The target is UPF0235 protein F2940_03195 from an Actinomycetota bacterium.

Target sequence: MNDPHLWWEGTATGMNLFVRVVPGAKKSEIAAITAEYVRIRLHAQAVEGQANAELLRFIAQWCNVRKSAVSLVNGEHARLKKVAIDGLYCPPDTTMF

Starting nanobody (numbered sequentially along the chain, as is the target): QVQLVESGGGLVQAGGSLRLSCAASGFTSDSNIMYWYRQAPGKEREWVAAITSDGSIIRYADSVKGRFTISRDNAKNTVYLQMNSLKPEDTAVYYCNVLEFRDEILIETYWGQGTQVTVSA

In silico complex, binder last:
């Protein structure tokens, strides 16, 4: 991962979100938004498939979209992940988190 | 306190051009992302373009690529949207939106009042 990017970008079918995850939290929540990514704490242990599943569930909840609209584009094994959200063309309001 | 003032909207015929401005004041940090959004009547607000404060990252919605250009003049603290080859579908209120960062973390979000763009056939 070496190309500059914004924490989200529009696509033909919706948007992509760039996310850094911190597992092992007591609840899943947005910890911070930077220019390049969203930092998300996950209520999931260090089992990679479970962490990815919880990430997609949390993003669907945060964006108020169905779970099937959210998918992992790349970064399955990386801390920086690219997540696609179909049918949503901009992120939720970020004024409070 | 940050204030954002959009200007440059108006009525133009299809195929024409307009240049929108977003003049900003009152930032407490040197790091931000400035966005243009637009909202047509009866439709959801949609993102149009983005530019970082140092200009290193510029992005466009697919619907405006090749026709719109975002730029900024940091001496004037102003962001521009040059809109060429305008179509009736571009008719909307255009909003300036700024996300302000300190120590790489988002601290505030601001919206302008909007400027109307109307593109007649």
């Amino acid at each position: 991962m070496n190309d500059p990017h914004l924490w989200w970008e529009g696509t033909a079918t919706g948007m992509n979100l760039f996310v850094r995850v911190v597992p092992g939290a007591k609840k899943s929540e947005i910890a911070a938004i930077t220019a390049e990514y969203v930092r998300i704490r996950l209520h999931a242990q260090a089992v990679e498939g479970q962490a990815n599943a919880e990430l997609l569930r949390f993003i669907a909840q945060w964006c108020n979209v169905r779970k099937s609209a959210v998918s992992l584009v790349n970064g399955e094994h990386a801390r920086l992940k690219k997540v696609a959200i179909d049918g949503l063309y901009c992120p939720p309001d970020t004024t409070m988190f | 306190q940050v204030q954002l003032v959009e200007s440059g909207g108006g009525l133009v015929q299809a195929g024409g051009s307009l240049r929108l401005s977003c003049a900003a004041s009152g930032f407490t940090s040197d790091s931000n992302i400035m966005y243009w959004y637009r909202q047509a009547p009866g439709k959801e607000r949609e993102w149009v373009a983005a530019i970082t404060s140092d200009g290193s990252i510029i992005r466009y919605a697919d619907s405006v690529k090749g026709r719109f250009t975002i730029s900024r003049d940091n001496a004037k603290n102003t962001v521009y949207l040059q809109m060429n080859s305008l179509k009736p579908e571009d008719t909307a209120v255009y909003y300036c939106n700024v996300l302000e960062f300190r120590d790489e973390i988002l601290i505030e979000t601001y919206w302008g009042q909007g400027t109307q763009v109307t593109v007649s056939a």

All structures and effects on binding described here are predicted by a model, not measured.

## Round 1: L106→G

L106→G, in the binder's CDR3, makes predicted affinity decrease sharply. In the starting design, L106 lies against target I33 and F97, and its backbone hydrogen-bonds to that of target I33, a strand residue. With glycine, the model cannot place the binder reliably. Losing the side chain probably removes a hydrophobic anchor and loosens the backbone that pairs with the strand. The starting design remains the incumbent.

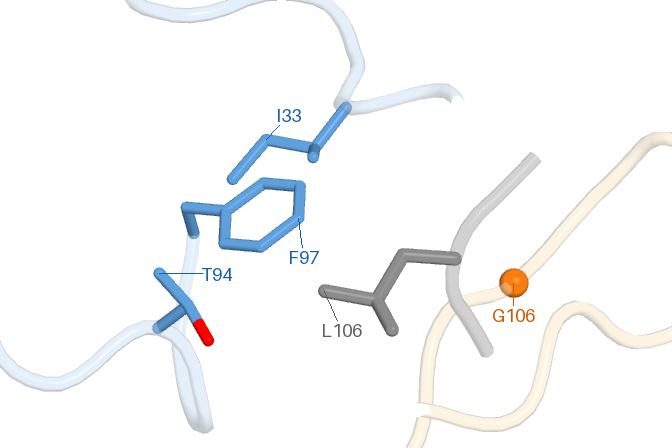
L106→G overlaid on the earlier design's pose near target I33, T94 and F97, with the old side chain in gray, the new residue in orange and target residues in blue. Here and below, any dashes link polar atoms that lie close in one sampled model; a bond that most other predictions lack is treated as absent in the text.

## Round 2: Y35→M

Y35→M, in CDR1, comes out ahead in the prediction. The tyrosine hydrogen-bonds to target W7 and rests against target W8, whereas methionine keeps only the W8 contact. Binder L99 also loses touch with W7. The hydrogen bond thus appears dispensable, and a slimmer, nonpolar side chain may fit better beside the W8 ring. The M35 design becomes the incumbent.

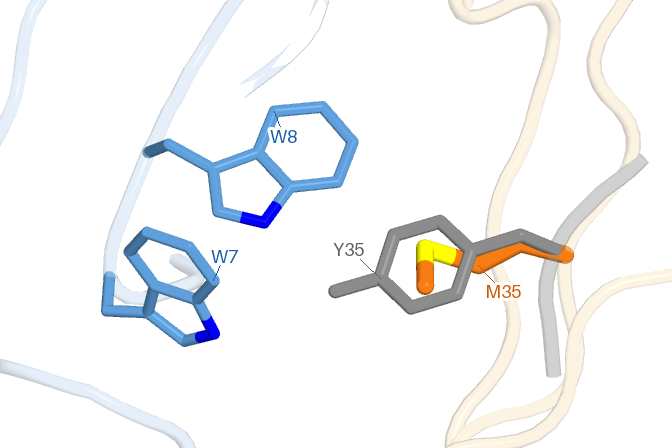
Y35→M beside target W7 and W8.

## Round 3: I33→P

With I33→P in the binder's CDR1, the design is far less likely to bind, by the model. The isoleucine touches target A35, while the variant has no dependable placement on the target. Proline lacks a backbone NH and restricts the chain's shape, so it may distort CDR1 as well as alter a nonpolar contact. The incumbent stays.

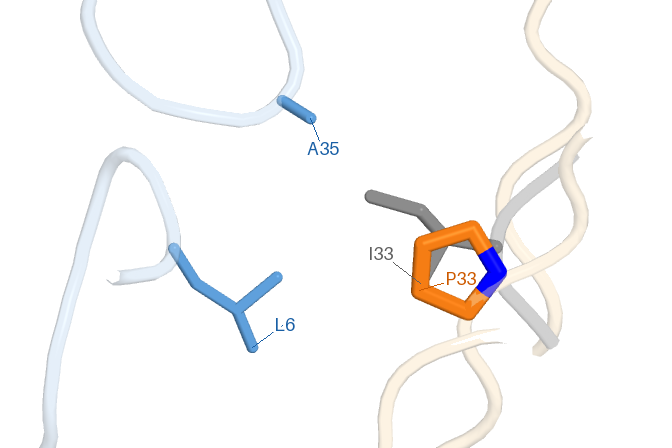
Binder I33→P near target L6 and A35.

## Round 4: R59→K

R59→K, in CDR2, leaves computed binding essentially unchanged. Arginine hydrogen-bonds to the backbone of target P4, and lysine only grazes target P4 and L6. The positive charge is preserved and the hydrogen bond is not, which suggests that this bond contributes little. The incumbent keeps R59.

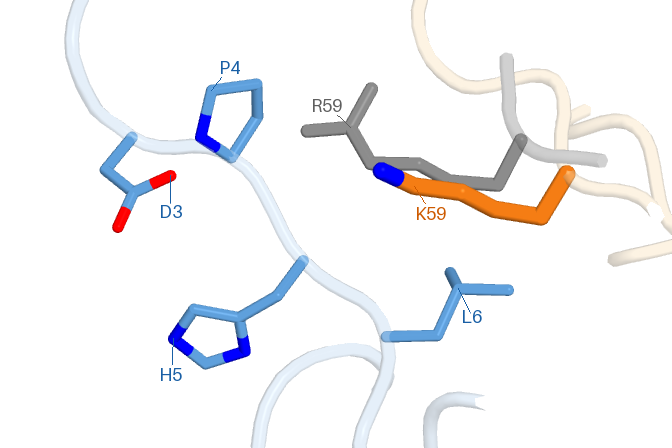
R59→K alongside target D3, P4, H5 and L6.

## Round 5: I57→H

I57→H, also in CDR2, is computed to be unfavorable. Isoleucine covers P4, H5 and L6 in the target's N-terminal loop, and histidine keeps P4 and L6 but misses H5. Contacts appear elsewhere, with binder R45 reaching target C90, binder A50 reaching W8 and binder L99 reaching W7, yet they do not compensate. A flat, polar ring probably matches this loop less well than a branched hydrocarbon. The mutation is dropped.

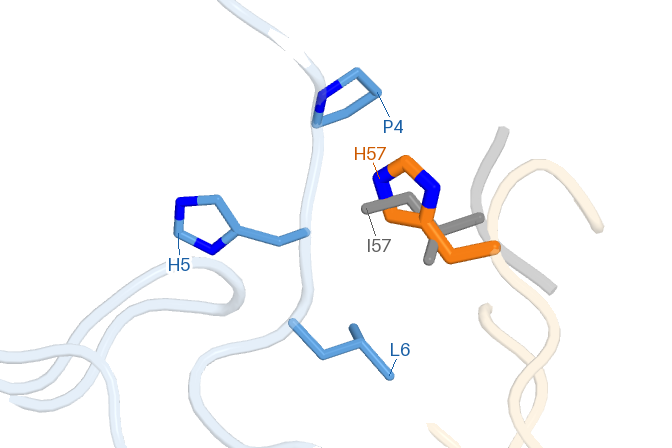
I57→H next to target P4, H5 and L6.

## Round 6: R59→P

Computed binding goes down with R59→P in CDR2. The hydrogen bond to the target P4 backbone disappears, and proline makes no lasting contact in its place. Binder I57 also comes away from target P4 and L6, and binder L106 from target T94, although binder I58 now meets L6. Since lysine gave up the same hydrogen bond at no evident cost, the likelier cause is that proline reshapes CDR2 and displaces I57. The incumbent is retained.

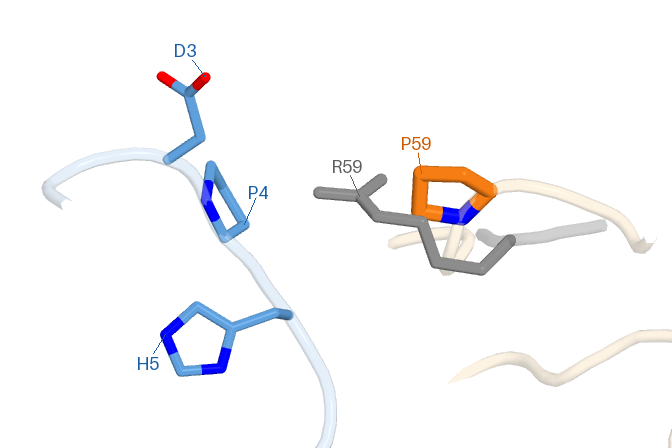
R59→P near target D3, P4 and H5.

## Round 7: I57→S

The CDR2 mutation I57→S comes out behind in the prediction. Of the target P4, H5 and L6 surface covered by isoleucine, serine reaches only L6, and binder R59 loses its hydrogen bond to the P4 backbone. Taken with the histidine result, this suggests that the position needs enough nonpolar surface to span the loop. I57 stays.

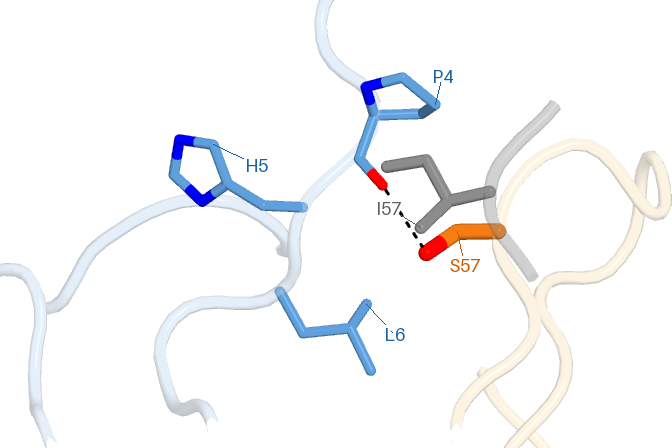
I57→S with target P4, H5 and L6.

## Round 8: L106→N

Predicted affinity decreases steeply when CDR3 carries L106→N. In the incumbent, leucine sits against target I33 and T94 and pairs with the target I33 backbone. The variant yields no trustworthy complex. Asparagine is close to leucine in size but polar, so its result and glycine's together point to a need for hydrophobic bulk here. The leucine is kept.

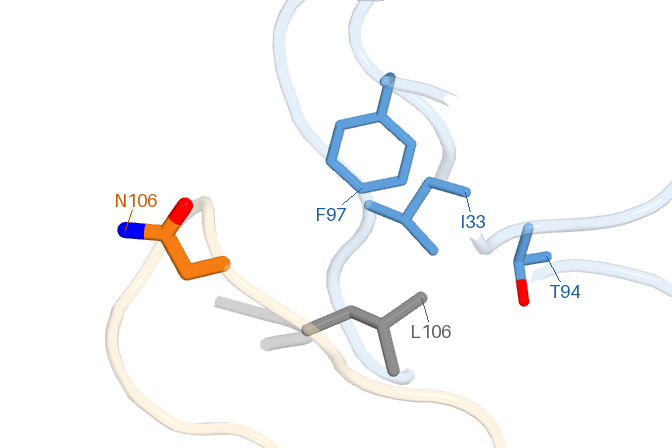
L106→N overlaid on the earlier design's pose, near target I33, T94 and F97.

## Round 9: E108→P

E108→P, in CDR3, is computed to be strongly unfavorable. The glutamate has no persistent contact with the target, yet the model cannot settle on a binding arrangement once it is replaced. Lost contacts do not explain this. Proline may disturb the CDR3 backbone that positions nearby L106. The incumbent is unchanged.

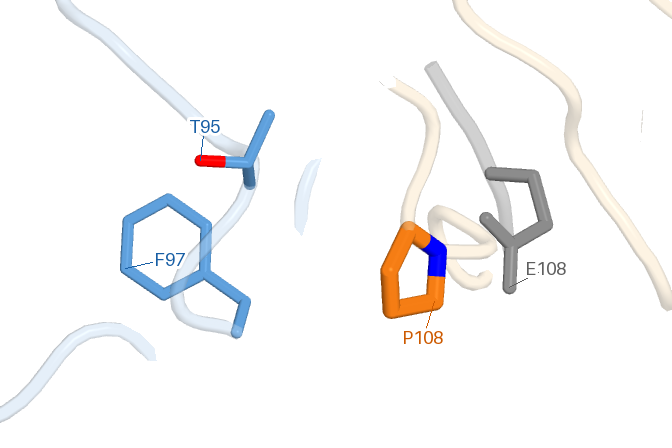
E108→P in the vicinity of target T95 and F97.

## Round 10: T109→R

T109→R, in CDR3, makes the design much less likely to bind, by the model. Threonine hydrogen-bonds to target T94 and touches T95, both in the C-terminal loop. With arginine, the binder's placement becomes uncertain. A long, charged side chain may not fit where a short one approaches the loop closely. T109 is retained.

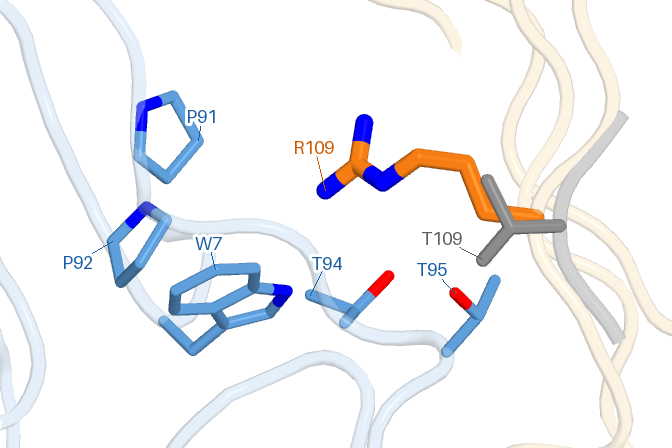
T109→R overlaid on the earlier design's pose, among target W7, P91, P92, T94 and T95.

## Round 11: I105→M

Predicted affinity holds about level with I105→M in CDR3. Both side chains lie against target A32, on the strand that binder L106 pairs with. This small nonpolar contact seems to accept either a branched or an unbranched partner. With no gain, the incumbent keeps I105.

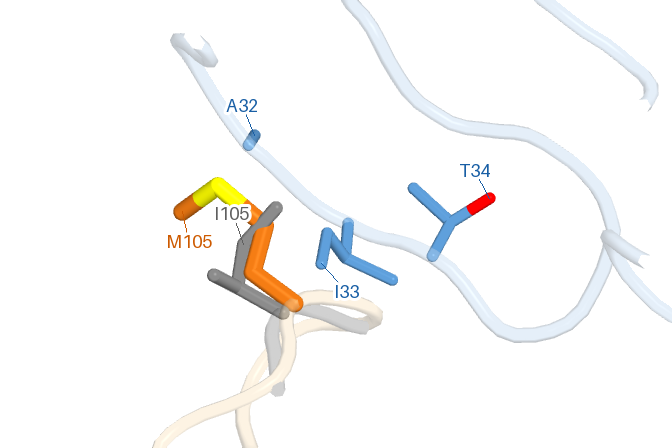
I105→M beside target A32, I33 and T34.

## Round 12: I33→F

Computed binding goes down sharply with I33→F in the binder's CDR1. The isoleucine contacts target A35, and the phenylalanine variant cannot be positioned with confidence. Being hydrophobic is apparently not enough, and the ring may be too large for the space. Together with proline, it suggests that the site is particular about shape. The mutation is discarded.

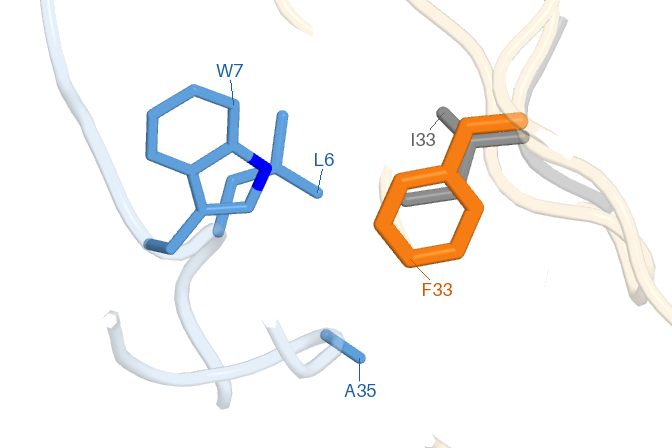
Binder I33→F near target L6, W7 and A35.

## Round 13: F101→L

F101→L, in CDR3, is less likely to bind than the incumbent, by the model. Phenylalanine lies across target loop residues T34 and A35, while leucine only brushes A35. The side chain is still nonpolar, so the loss probably reflects the reach and broad face of the ring. F101 stays.

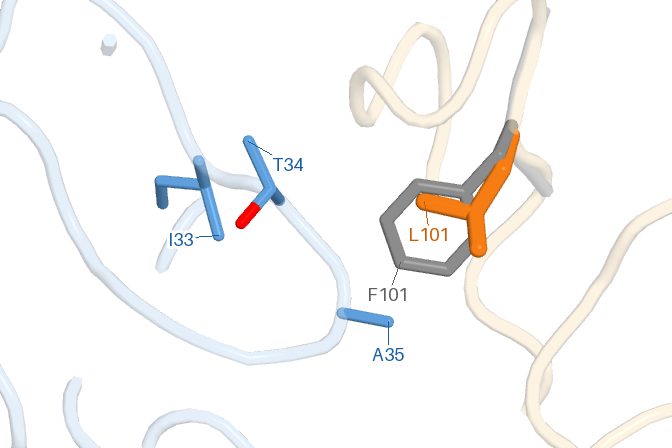
F101→L next to target I33, T34 and A35.

## Round 14: R59→Q

With R59→Q in CDR2, predicted affinity increases. Glutamine trades arginine's hydrogen bond to the target P4 backbone for bonds to the backbone of target L6 and W8, and it also rests against L6. Elsewhere, binder I33 gains contact with L6, binder A50 with W8, and binder D62 hydrogen-bonds to the backbone of target A12.

An amide can both donate and accept hydrogen bonds, which suits exposed backbone. The side chains of arginine and lysine only donate, and proline's does neither. The shorter glutamine may also let the surfaces sit closer. This design becomes the incumbent, carrying M35 and Q59.

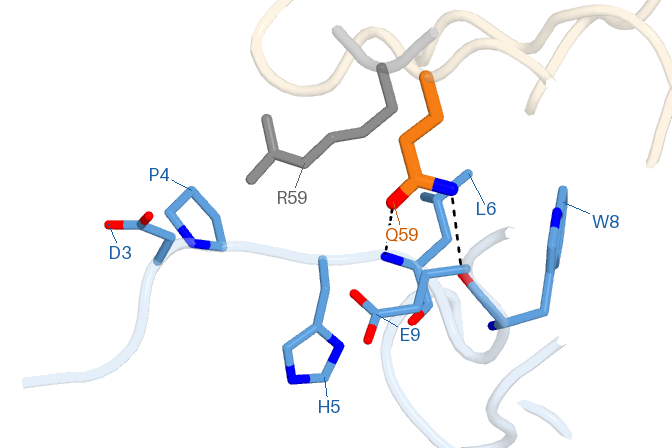
R59→Q with target D3, P4, H5, L6, W8 and E9.

## Round 15: I57→V

I57→V, in CDR2, comes out about even in the prediction. Valine touches target P4, H5 and L6, just as isoleucine does. Unlike histidine and serine, it preserves both the branched nonpolar character and the full footprint, which likely explains why it is tolerated. The incumbent keeps I57.

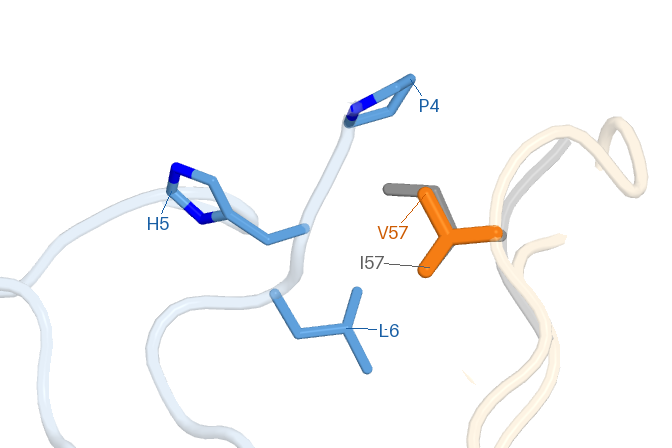
I57→V against target P4, H5 and L6.

## Round 16: L99→D

L99→D, in CDR3, falls far behind in the prediction. Leucine lies against target W8 in the incumbent, and no reliable complex emerges with aspartate. A carboxylate beside the tryptophan would probably be partly shielded from water with no opposite charge to offset the cost. The mutation is not carried forward.

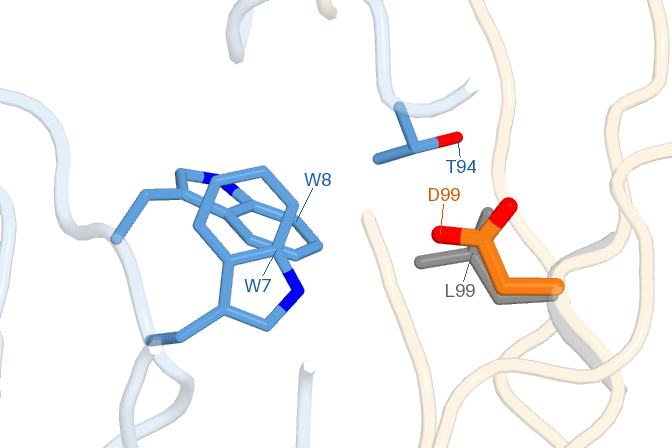
L99→D overlaid on the earlier design's pose, near target W7, W8 and T94.

## Round 17: L99→R

L99→R, at the same CDR3 position, is computed to be highly unfavorable. The leucine that meets target W8 is replaced, and the model again finds no convincing placement. Arginine can stack on tryptophan, but nothing suggests that it does so here. Since both charges fare badly, the site probably needs an uncharged, nonpolar residue. L99 remains.

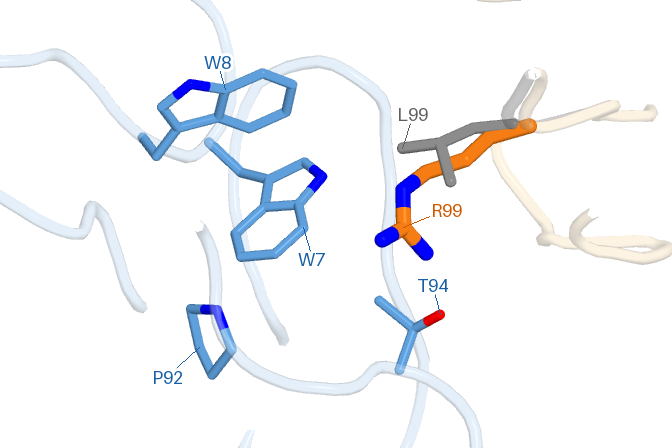
L99→R overlaid on the earlier design's pose, near target W7, W8, P92 and T94.

## Round 18: M35→I

Computed binding goes up with M35→I in CDR1. Isoleucine contacts target W8 as methionine did. Binder framework residue W47 gains contact with target G10, while binder L99 loses its contact with W8. These shifts alone do not clearly account for the gain. The order from tyrosine to methionine to isoleucine suggests that a compact, less flexible aliphatic group seats best against W8. The design with I35 and Q59 becomes the incumbent.

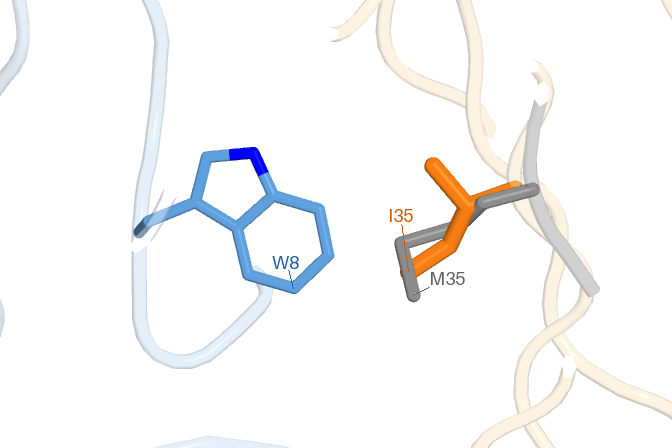
M35→I beside target W8.

## Round 19: F101→G

F101→G, in CDR3, brings a large decrease in predicted affinity. The ring's contacts with target T34 and A35 vanish, and glycine forms no stable replacement. Binder L106 also loses its side-chain contact with target I33, and binder D62 its contact with target A12. The decline from phenylalanine through leucine to glycine suggests that bulk here covers the target loop and helps hold CDR3 in place. The incumbent stands.

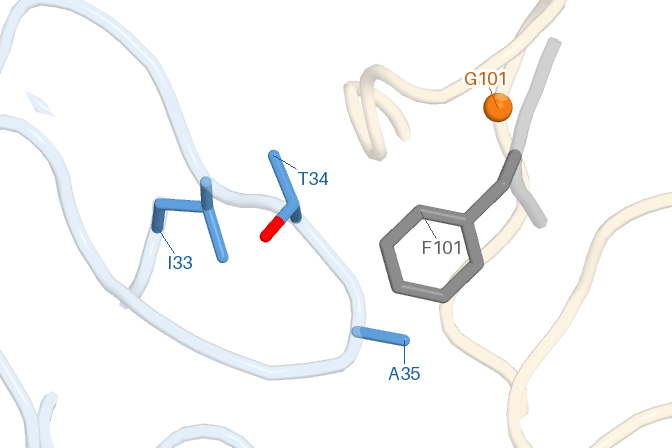
F101→G near target I33, T34 and A35.

## The final design

The best design overall is the incumbent from round 18. It differs from the start by Y35→I, reached through methionine, and R59→Q. It comes out far ahead of the starting design in the prediction, and its interface is modelled with confidence.

Final sequence: QVQLVESGGGLVQAGGSLRLSCAASGFTSDSNIMIWYRQAPGKEREWVAAITSDGSIIQYADSVKGRFTISRDNAKNTVYLQMNSLKPEDTAVYYCNVLEFRDEILIETYWGQGTQVTVSA

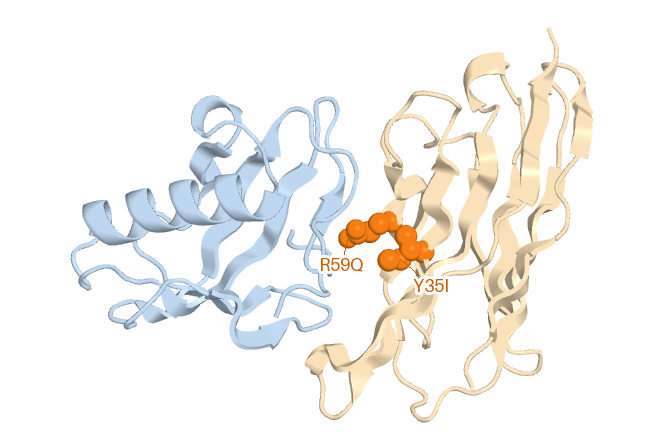
The whole final complex, with the target in pale blue, the binder in pale orange and the side chains that differ from the start as orange spheres.

## What the predictions favor against this target

The predictions favor a largely nonpolar interface supported by hydrogen bonds to the target's backbone. Around target P4 to W8, they prefer a compact aliphatic residue at binder position 35, isoleucine or valine at 57, and glutamine at 59 to engage the L6 and W8 backbone. Along target A32 to A35, they favor isoleucine at binder position 33, phenylalanine at 101, and leucine at 106, whose backbone pairs with target I33. Binder position 105 accepts isoleucine or methionine.

The binder's framework also takes part, with Y37, E46 and W47 meeting the target's Y89 to P91 loop, W47 touching W8 and G10, and D62 touching T11 and A12. These positions were not mutated, so their preferences are unknown.

The predictions disfavor charge at binder position 99, arginine at 109, histidine or serine at 57, glycine or asparagine at 106, a smaller side chain at 101, phenylalanine at 33, and proline at 33, 59 or 108. L99, E108 and T109 are not among the final design's steady contacts, yet every replacement tried for them is strongly unfavorable in the model, so a residue without such a contact cannot be assumed free to change.